Student: The target is a bacterial universal stress protein, Usp: MKILLPVNHSEISSRIIEGLAERIHWLPPGTVTLLHVVDMDRLAYRMIPDFQLEMVSAQAAEAGSVLLEKQAALLREAGFTVELRMETGAPREVIPRIANDENFALLVLGRRSSGEVRDVLFGSVTNHALHRVRCPVLLF
The starting design is a 66-residue minibinder: MKRKFKVLVFDPSMSESEIEKILKKNLKFSDKDIKALAKLILRAAKVFDEPVILFIPEDGDDEDDN

Modelled complex:
Amino acid sequence: MKILLPVNHSEISSRIIEGLAERIHWLPPGTVTLLHVVDMDRLAYRMIPDFQLEMVSAQAAEAGSVLLEKQAALLREAGFTVELRMETGAPREVIPRIANDENFALLVLGRRSSGEVRDVLFGSVTNHALHRVRCPVLLF
Amino acid sequence: MKRKFKVLVFDPSMSESEIEKILKKNLKFSDKDIKALAKLILRAAKVFDEPVILFIPEDGDDEDDN
């Protein structure tokens, strides 16, 4: 079973990985692909001169690589088989495309609790995924 | 154009075997993959102490027009 697990620099993303990694005798469901998307469509990047944008893009890619390696180490210690993937673009477009084009069996996304029972707050990524992906979507 | 989903909600208080039964009824995964997914779901629910939601697309709908 191929699982796509997008990650970013948020505390929610970190807590998901750390929680999953706590189990020593975890039975891996197959391969987990950790995906980080460097979001170059942010307004701040569009207002930066070209020569600074190249430098900022390289820094963002380096930070994404560090994030992926850190999170992969945690999951591998817990017994997961982990592949790393880094892409550039808009996460809401990249994530559903990869899930479909590469035939992932499960897409795992995080959500934000409102503190109410069964309240679900959908971000742009979740909303686009639910409109596009052909595989099941698991929301934490 | 709206898509149709089966929506399954998994509570942190549920047992792994309860989750497995629900998954077997709704997914065409192998027994090994069902067991692994049930463990993943339960672990995720306990990490946040909140329900975990699984959206399963209705079979045969390939025409997404986003």
């Amino acid at each position: 079973m191929k699982i796509l697990l997008p990650v970013n620099h948020s505390e929610i993303s970190s807590r998901i990985i750390e929680g999953l990694a706590e189990r020593i005798h975890w039975l891996p469901p197959g391969t987990v692909t950790l995906l980080h998307v460097v979001d170059m469509d942010r307004l701040a990047y569009r207002m930066i001169p070209d020569f600074q944008l190249e430098m900022v893009s390289a820094q963002a890619a380096e930070a994404g690589s560090v994030l992926l390696e850190k999170q992969a180490a945690l999951l591998r210690e817990a017994g997961f088989t982990v592949e790393l993937r880094m892409e550039t673009g808009a996460p809401r477009e990249v994530i559903p495309r990869i899930a479909n084009d590469e035939n992932f069996a499960l897409l795992v996304l995080g959500r934000r609790s409102s503190g109410e029972v069964r309240d679900v707050l959908f971000g742009s990524v979740t909303n686009h995924a639910l409109h596009r992906v052909r595989c099941p979507v698991l929301l934490f | 154009m709206k898509r149709k989903f089966k929506v399954l909600v998994f509570d942190p208080s549920m047992s792994e075997s309860e989750i497995e039964k629900i998954l077997k009824k709704n997914l065409k995964f192998s027994d090994k993959d069902i067991k692994a997914l049930a463990k993943l779901i339960l672990r995720a629910a306990k990490v946040f102490d909140e329900p975990v939601i699984l959206f399963i697309p209705e079979d045969g709908d390939d025409e997404d027009d986003n």
Where do they meet?

Tutor: All structures and binding changes here are computed predictions, not observations. The binder's second helix lays L40, I41, A44 and F48 over a hydrophobic patch formed by target I16, L20, L138 and F140, while binder R43 hydrogen-bonds to the backbone of target G19. In the binder's second strand, I53 and F55 pair backbone to backbone with target L139 and V137. In the connecting loop, binder E50 forms a salt bridge with target R111.

Student: Is the first trial, R43Y+P57M+D64L, an improvement or a regression?

Tutor: Neither; it is predicted to perform on par, so the start remains the current lead. Tyrosine preserves the hydrogen bond to target G19, which may explain the tolerance. Binder loop position 57 shifts from target C135 to R134, and 64 has no lasting contact either way.

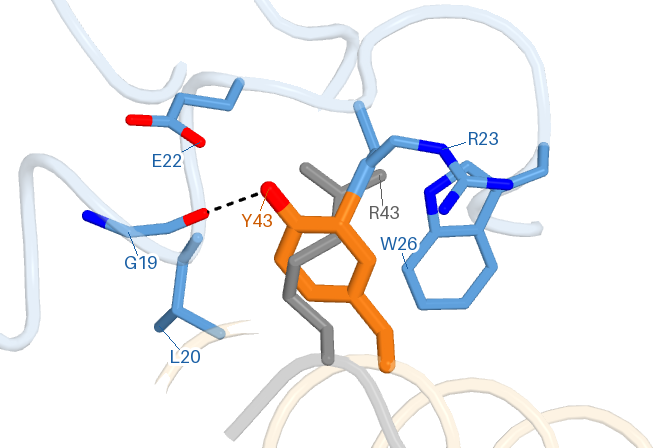
R43Y near target G19, E22 and W26, with the old side chain gray, the new one orange and target residues blue. Each close-up shows one of several predicted models, with close polar atoms joined by dashes; only those that persist from model to model count as bonds in the text.

Student: Does R3Q+A44L+F55V raise binding?

Tutor: It does in the prediction, and becomes the current lead. On the helix, alanine reaches only target F140, whereas leucine also meets I16, L20 and L138. Filling that hydrophobic space plausibly outweighs the losses: binder Q3 drops the hydrogen bonds to target L130 and V133, and binder V55 leaves target F122 and L139 while staying strand-paired. No mutation is isolated, though.

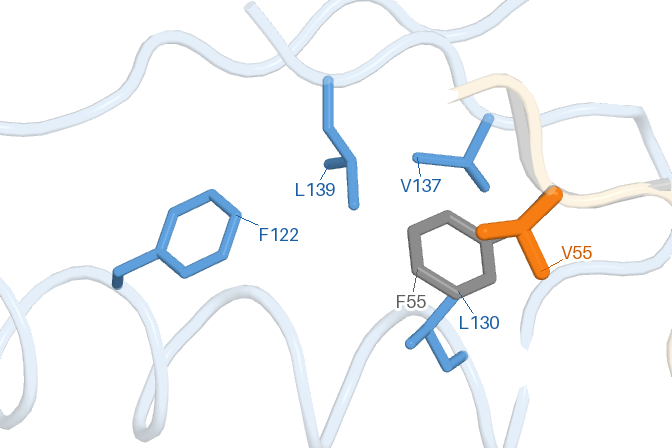
F55V with target F122, L130, V137 and L139.

Student: If the binder carried L40V+I41W+P51E, would binding get stronger?

Tutor: No, it is expected to weaken greatly. Binder V40 gives up target L20 and L138 for W26 and P29, and binder L44 loses target I16. Positions 41 and 51 keep their partners, so a disturbed helix fit seems likely.

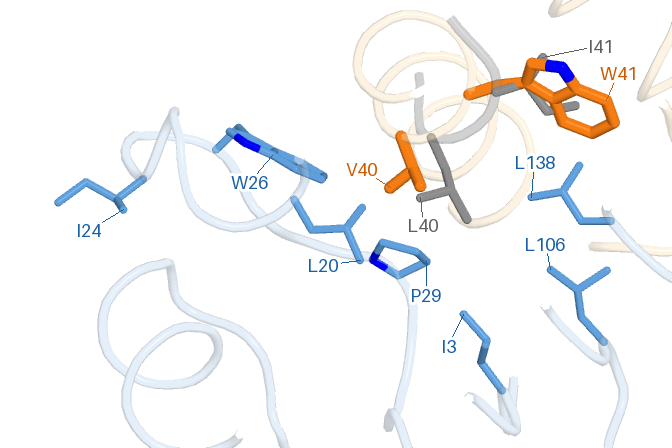
L40V+I41W with target L20, W26, P29 and L138.

Student: Is F5M+L40M+I56T a step forward or back?

Tutor: A predicted step back. Binder M40 trades target L138 for W26, and binder L44 again loses target I16, perhaps loosening the central packing. On the binder's strands, M5 still meets target L130, and T56 sits more firmly against target P136.

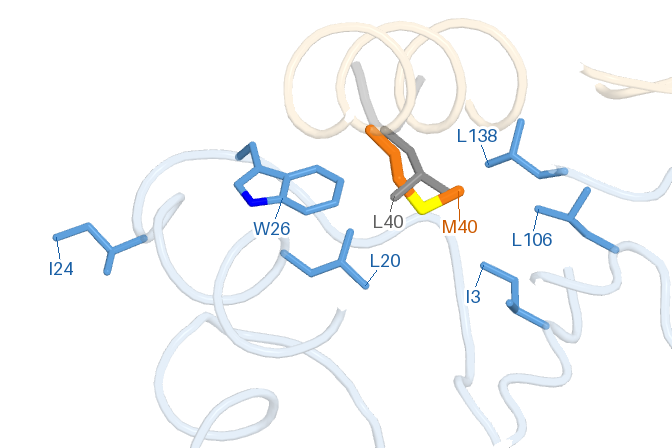
L40M with target L20, W26 and L138.

Student: Tell me whether K39R+L40M+L44V raises binding.

Tutor: It doesn't; predicted binding is flat. The smaller binder V44 keeps target I16 and F140 but loses L20 and L138. Binder R39 and M40 both lean on target W26, which may compensate.

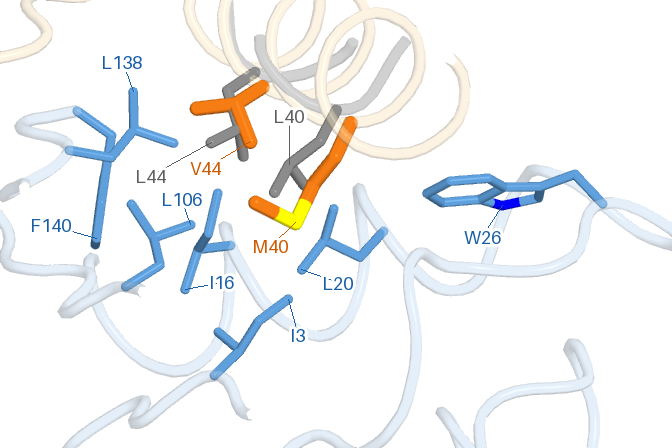
L40M+L44V with target I16, L20, W26, L138 and F140.

Student: Would I41L+R43P+L54I strengthen binding?

Tutor: No, modelled binding falls sharply. Binder positions 41 and 54 still touch target L138, but proline removes the hydrogen bond to target G19 and the current lead's salt bridge to target E22. Lacking a backbone NH, it probably distorts the helix too.

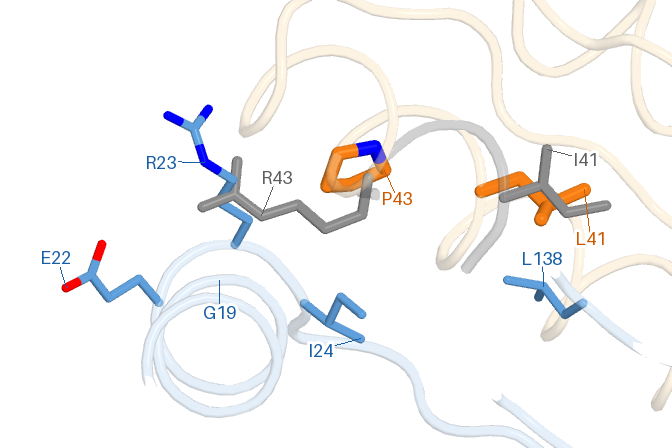
R43P+I41L with target G19, E22, R23 and L138.

Student: Is R43H+F48L+E50D an improvement or a regression?

Tutor: A predicted regression. Histidine keeps the hydrogen bond to target G19 but not the salt bridge to E22. The shorter binder D50 only grazes target R111, and binder L48 loses target R15 and I16. Losing the charge pairs is a plausible cause.

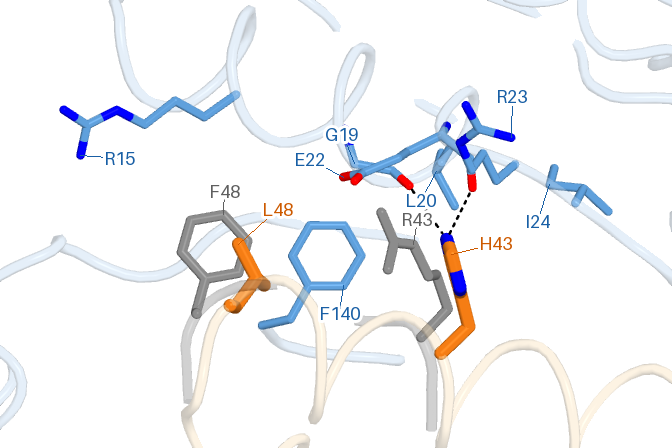
R43H+F48L with target R15, G19, E22 and F140.

Student: Does K39M+L44D+F48L raise binding?

Tutor: It doesn't; it lowers predicted binding a great deal. Binder D44 finds a salt bridge with target R23 but abandons I16, L20 and L138, and a charge likely suits that greasy patch poorly. Binder L48 nearly disengages, although binder M39 rests on target W26.

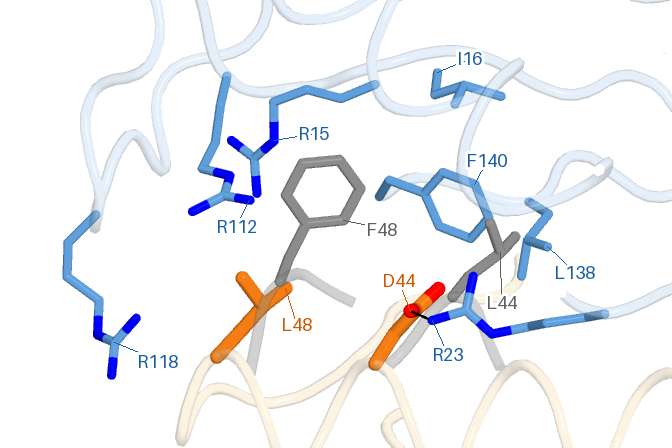
L44D+F48L with target I16, R23, L138 and F140.

Student: With A36V+I41N+E50F, would binding get stronger?

Tutor: No, it is predicted to weaken. Polar binder N41 scarcely reaches target L138, and binder F50 touches target R111 but cannot pair with its charge; either could hurt. Binder V36 also moves from target P29 to M1, L27 and P28.

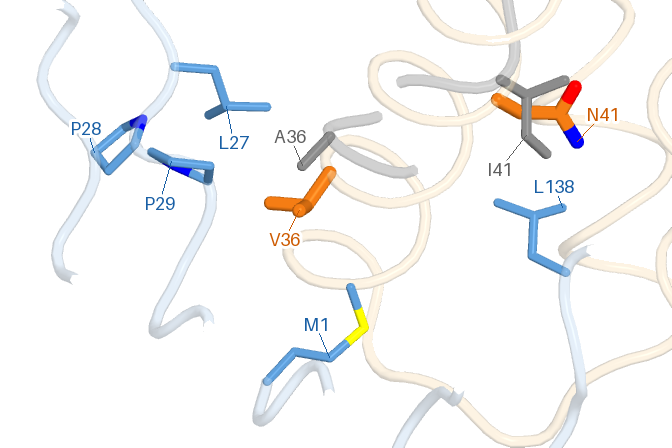
A36V+I41N with target M1, L27, P28, P29 and L138.

Student: How does L44P+V55I+P57I compare with the current lead?

Tutor: It is a computed regression. Binder P44 retains only target F140 and may strain the helix. Binder I55 adds target L139, and binder I57 swaps target R134 and C135 for V133, without rescuing the design.

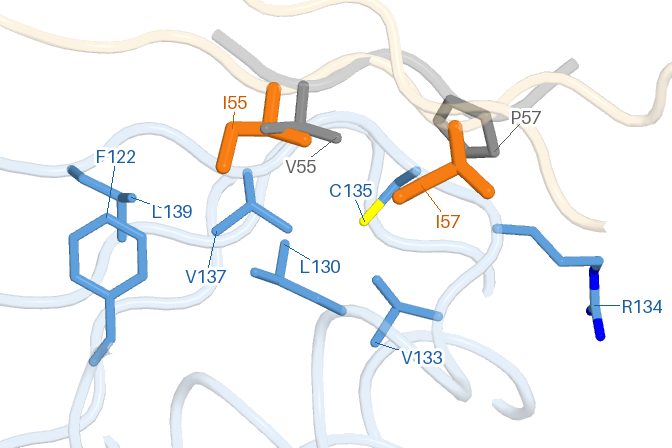
V55I+P57I with target L130, V133, C135 and L139.

Student: Does F29W+K39R+F48L increase binding?

Tutor: It does in the prediction, and becomes the current lead. In a binder loop, the broader W29 keeps target M1 and adds A105 and P136. Binder R39 settles against target W26, while binder L48 holds target I16 and F140. K39R and F48L also appear in earlier trials that bring no gain, which suggests tryptophan matters, but their companions there differ.

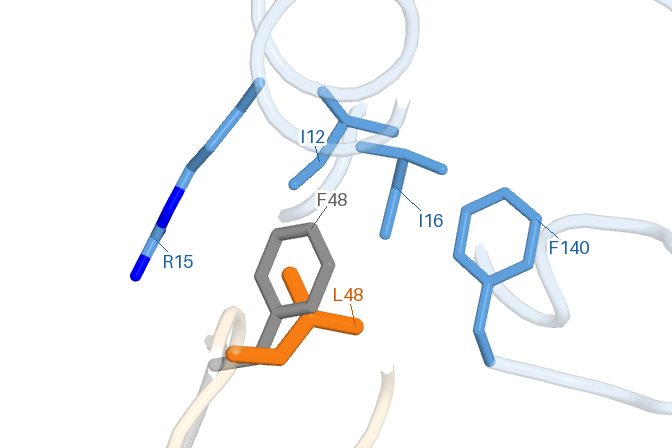
F48L with target I12, R15, I16 and F140.

Student: Would F5L+V7T+V47F make binding stronger?

Tutor: No, it is expected to weaken instead. Binder F47 loses valine's backbone hydrogen bond to target R15 and lies across E18, G19 and E22. The ring may displace the helix, since binder L44 loses target L138 and binder R43 loses its salt bridge. Binder L5 keeps target L130, and position 7 stays off the interface.

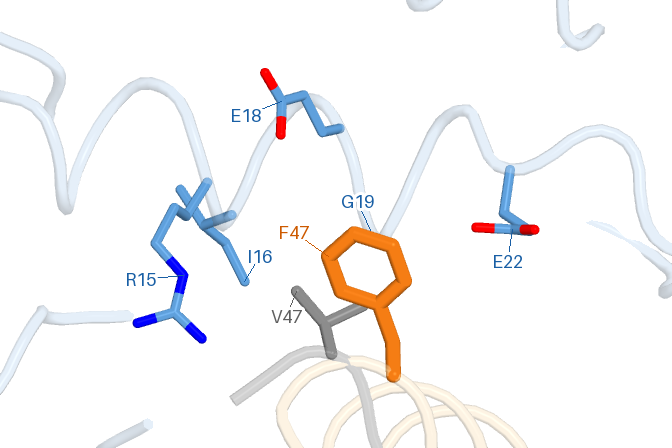
V47F with target R15, E18, G19 and E22.

Student: Is R43H+V47F+V52M better or worse than the current lead?

Tutor: Worse, by prediction. Binder M52 adds target F140, but histidine forfeits the salt bridge to target E22, and phenylalanine the hydrogen bond to target R15. Binder L44 and L48 lose target L138 and I16 respectively, again suggesting a poorly seated helix.

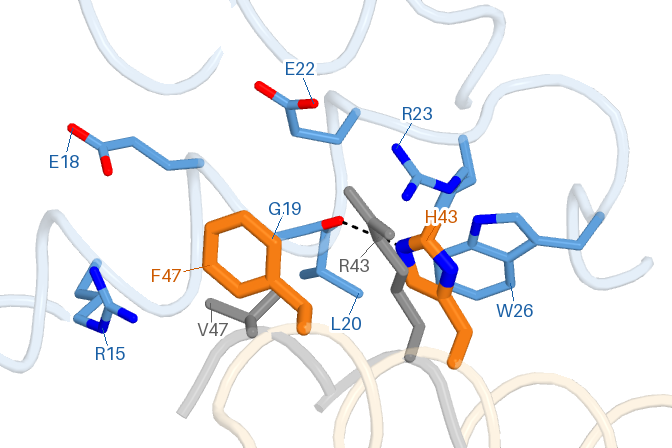
R43H+V47F with target R15, G19, E22 and R23.

Student: Does W29I+V47W+P51E raise binding?

Tutor: It doesn't; computed binding drops steeply. Binder I29 lets go of target M1, A105 and P136. Binder W47 leaves target R15 for R23 and F140, and binder R43 no longer bonds to target G19. Position 51 keeps its backbone bond to target R111, so the visible damage centres on the other mutations.

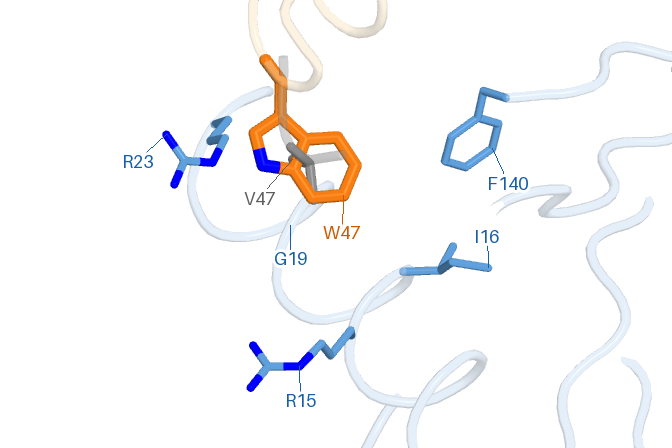
V47W with target R15, G19, R23 and F140.

Student: If the binder carried Q3R+R43H+V47F, would it hold more tightly?

Tutor: No, its predicted hold weakens. Binder R3 hydrogen-bonds to the backbone of target L130, H131 and V133. But binder H43 moves its hydrogen bond from target G19 to E22 and lacks the salt bridge, while binder F47 leaves target R15. The loop's gains apparently cannot offset the helix's losses.

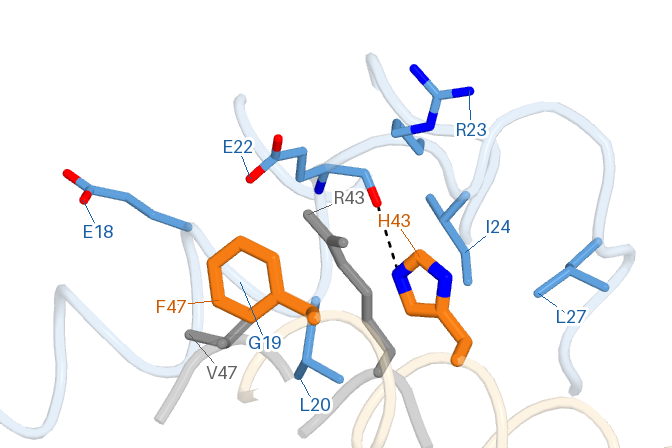
R43H+V47F with target E18, G19, E22 and I24.

Student: Is Q3R+F5L+V47F an improvement or a regression?

Tutor: A modelled regression. Binder R3 again gains hydrogen bonds, but binder L5 only brushes target L130. With F47 present, binder R43 loses its salt bridge and binder L44 loses target L138. That recurrence points toward bulk at 47, though V47F never appears alone.

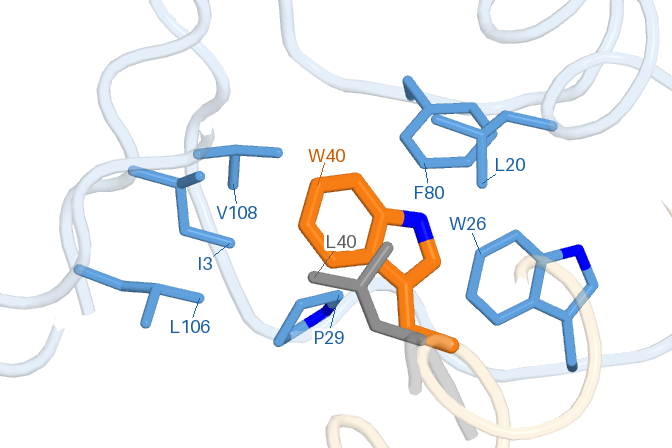
L40W from the W29L+L40W+V52I variant, with target I3, L20, W26 and F80.

Student: Does W29L+L40W+V52I raise binding?

Tutor: It doesn't; predicted binding is far lower. This trial actually precedes Q3R+F5L+V47F, and both face the same current lead. Binder W40 spreads over target I3, L20, W26, P29, V32 and F80, yet both it and binder L44 lose target L138. Binder L29 keeps only target M1, while binder I52 adds target F140. Touching more residues need not mean fitting better.

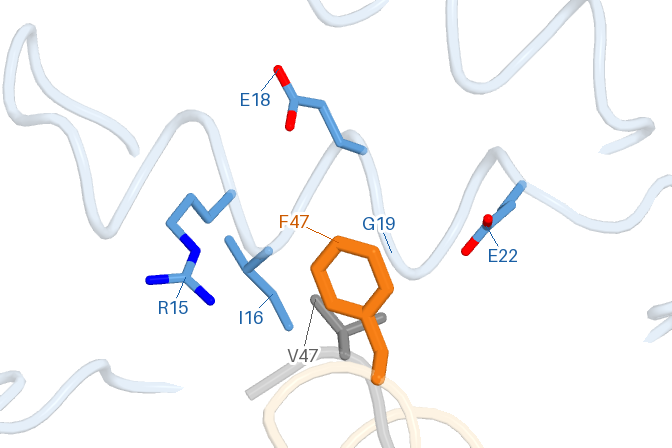
V47F from the Q3R+F5L+V47F variant, with target R15, E18 and G19.

Student: Would L40M+R43H+V52M strengthen binding?

Tutor: No, it is predicted to weaken. Binder M40 gains target I3 and W26 but loses L138, as does binder L44. Histidine again lacks the salt bridge to target E22. Binder M52 reaches target F140, which seemingly does not make up the difference.

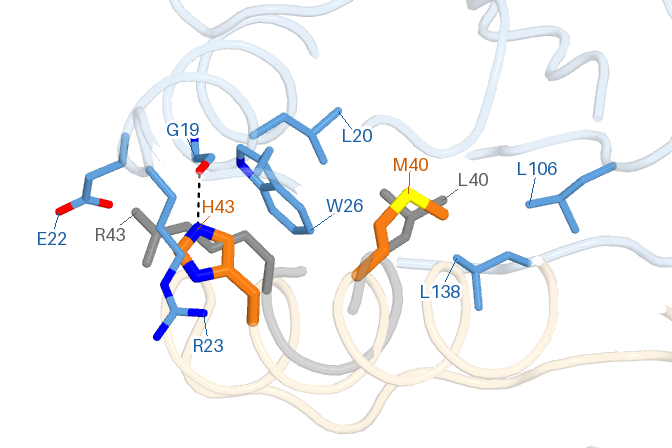
R43H+L40M with target G19, L20, E22, W26 and L138.

Student: Is Q3W+W29Y+I53L a gain or a loss?

Tutor: Neither; predicted binding is on par, and the current lead stays. Binder Y29 keeps target M1 and hydrogen-bonds to the backbone of A105, so another aromatic seems workable. Binder L53 preserves the strand pairing with target L139, and binder W3 meets target H131, while binder E50 loses a salt bridge to target R112.

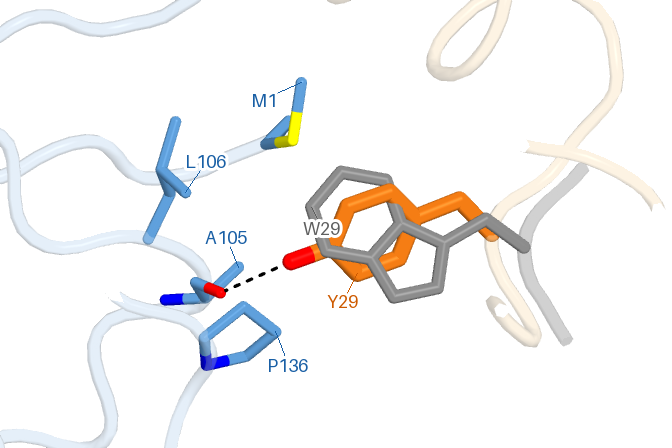
W29Y with target M1, A105 and P136.

Student: Which design comes out best overall?

Tutor: The one carrying R3Q+A44L+F55V and F29W+K39R+F48L, predicted to bind far better than the start: MKQKFKVLVFDPSMSESEIEKILKKNLKWSDKDIKALARLILRLAKVLDEPVILVIPEDGDDEDDN

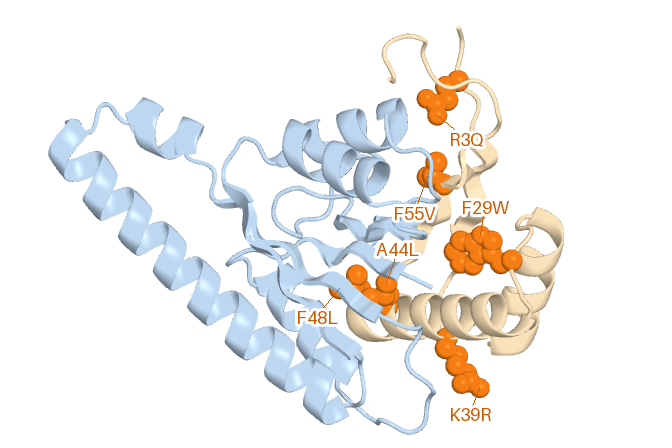
The final complex, with the target pale blue, the binder pale orange and side chains that differ from the start as orange spheres.

Student: What does this target want from a binder?

Tutor: The predictions favor a helix seated closely on target I16, L20, L138 and F140, with leucines at binder 40, 44 and 48, a hydrophobic residue at 41, and compact valine at 47 opposite target G19. Beside it, binder 53 and 55 pair with the target's strand through their backbones and allow some variety of hydrophobic side chain.

Around that core, they favor a large aromatic at binder 29, arginine at 39 against target W26, and glutamate at 50 reaching target R111. Binder 43 suits arginine, which engages target G19 and E22, though tyrosine appears tolerated.

Because the mutations come in groups, the cautions are inferences: avoid proline in the helix, charge at binder 44, big rings at 40 or 47, histidine at 43, and aliphatic replacements at 29.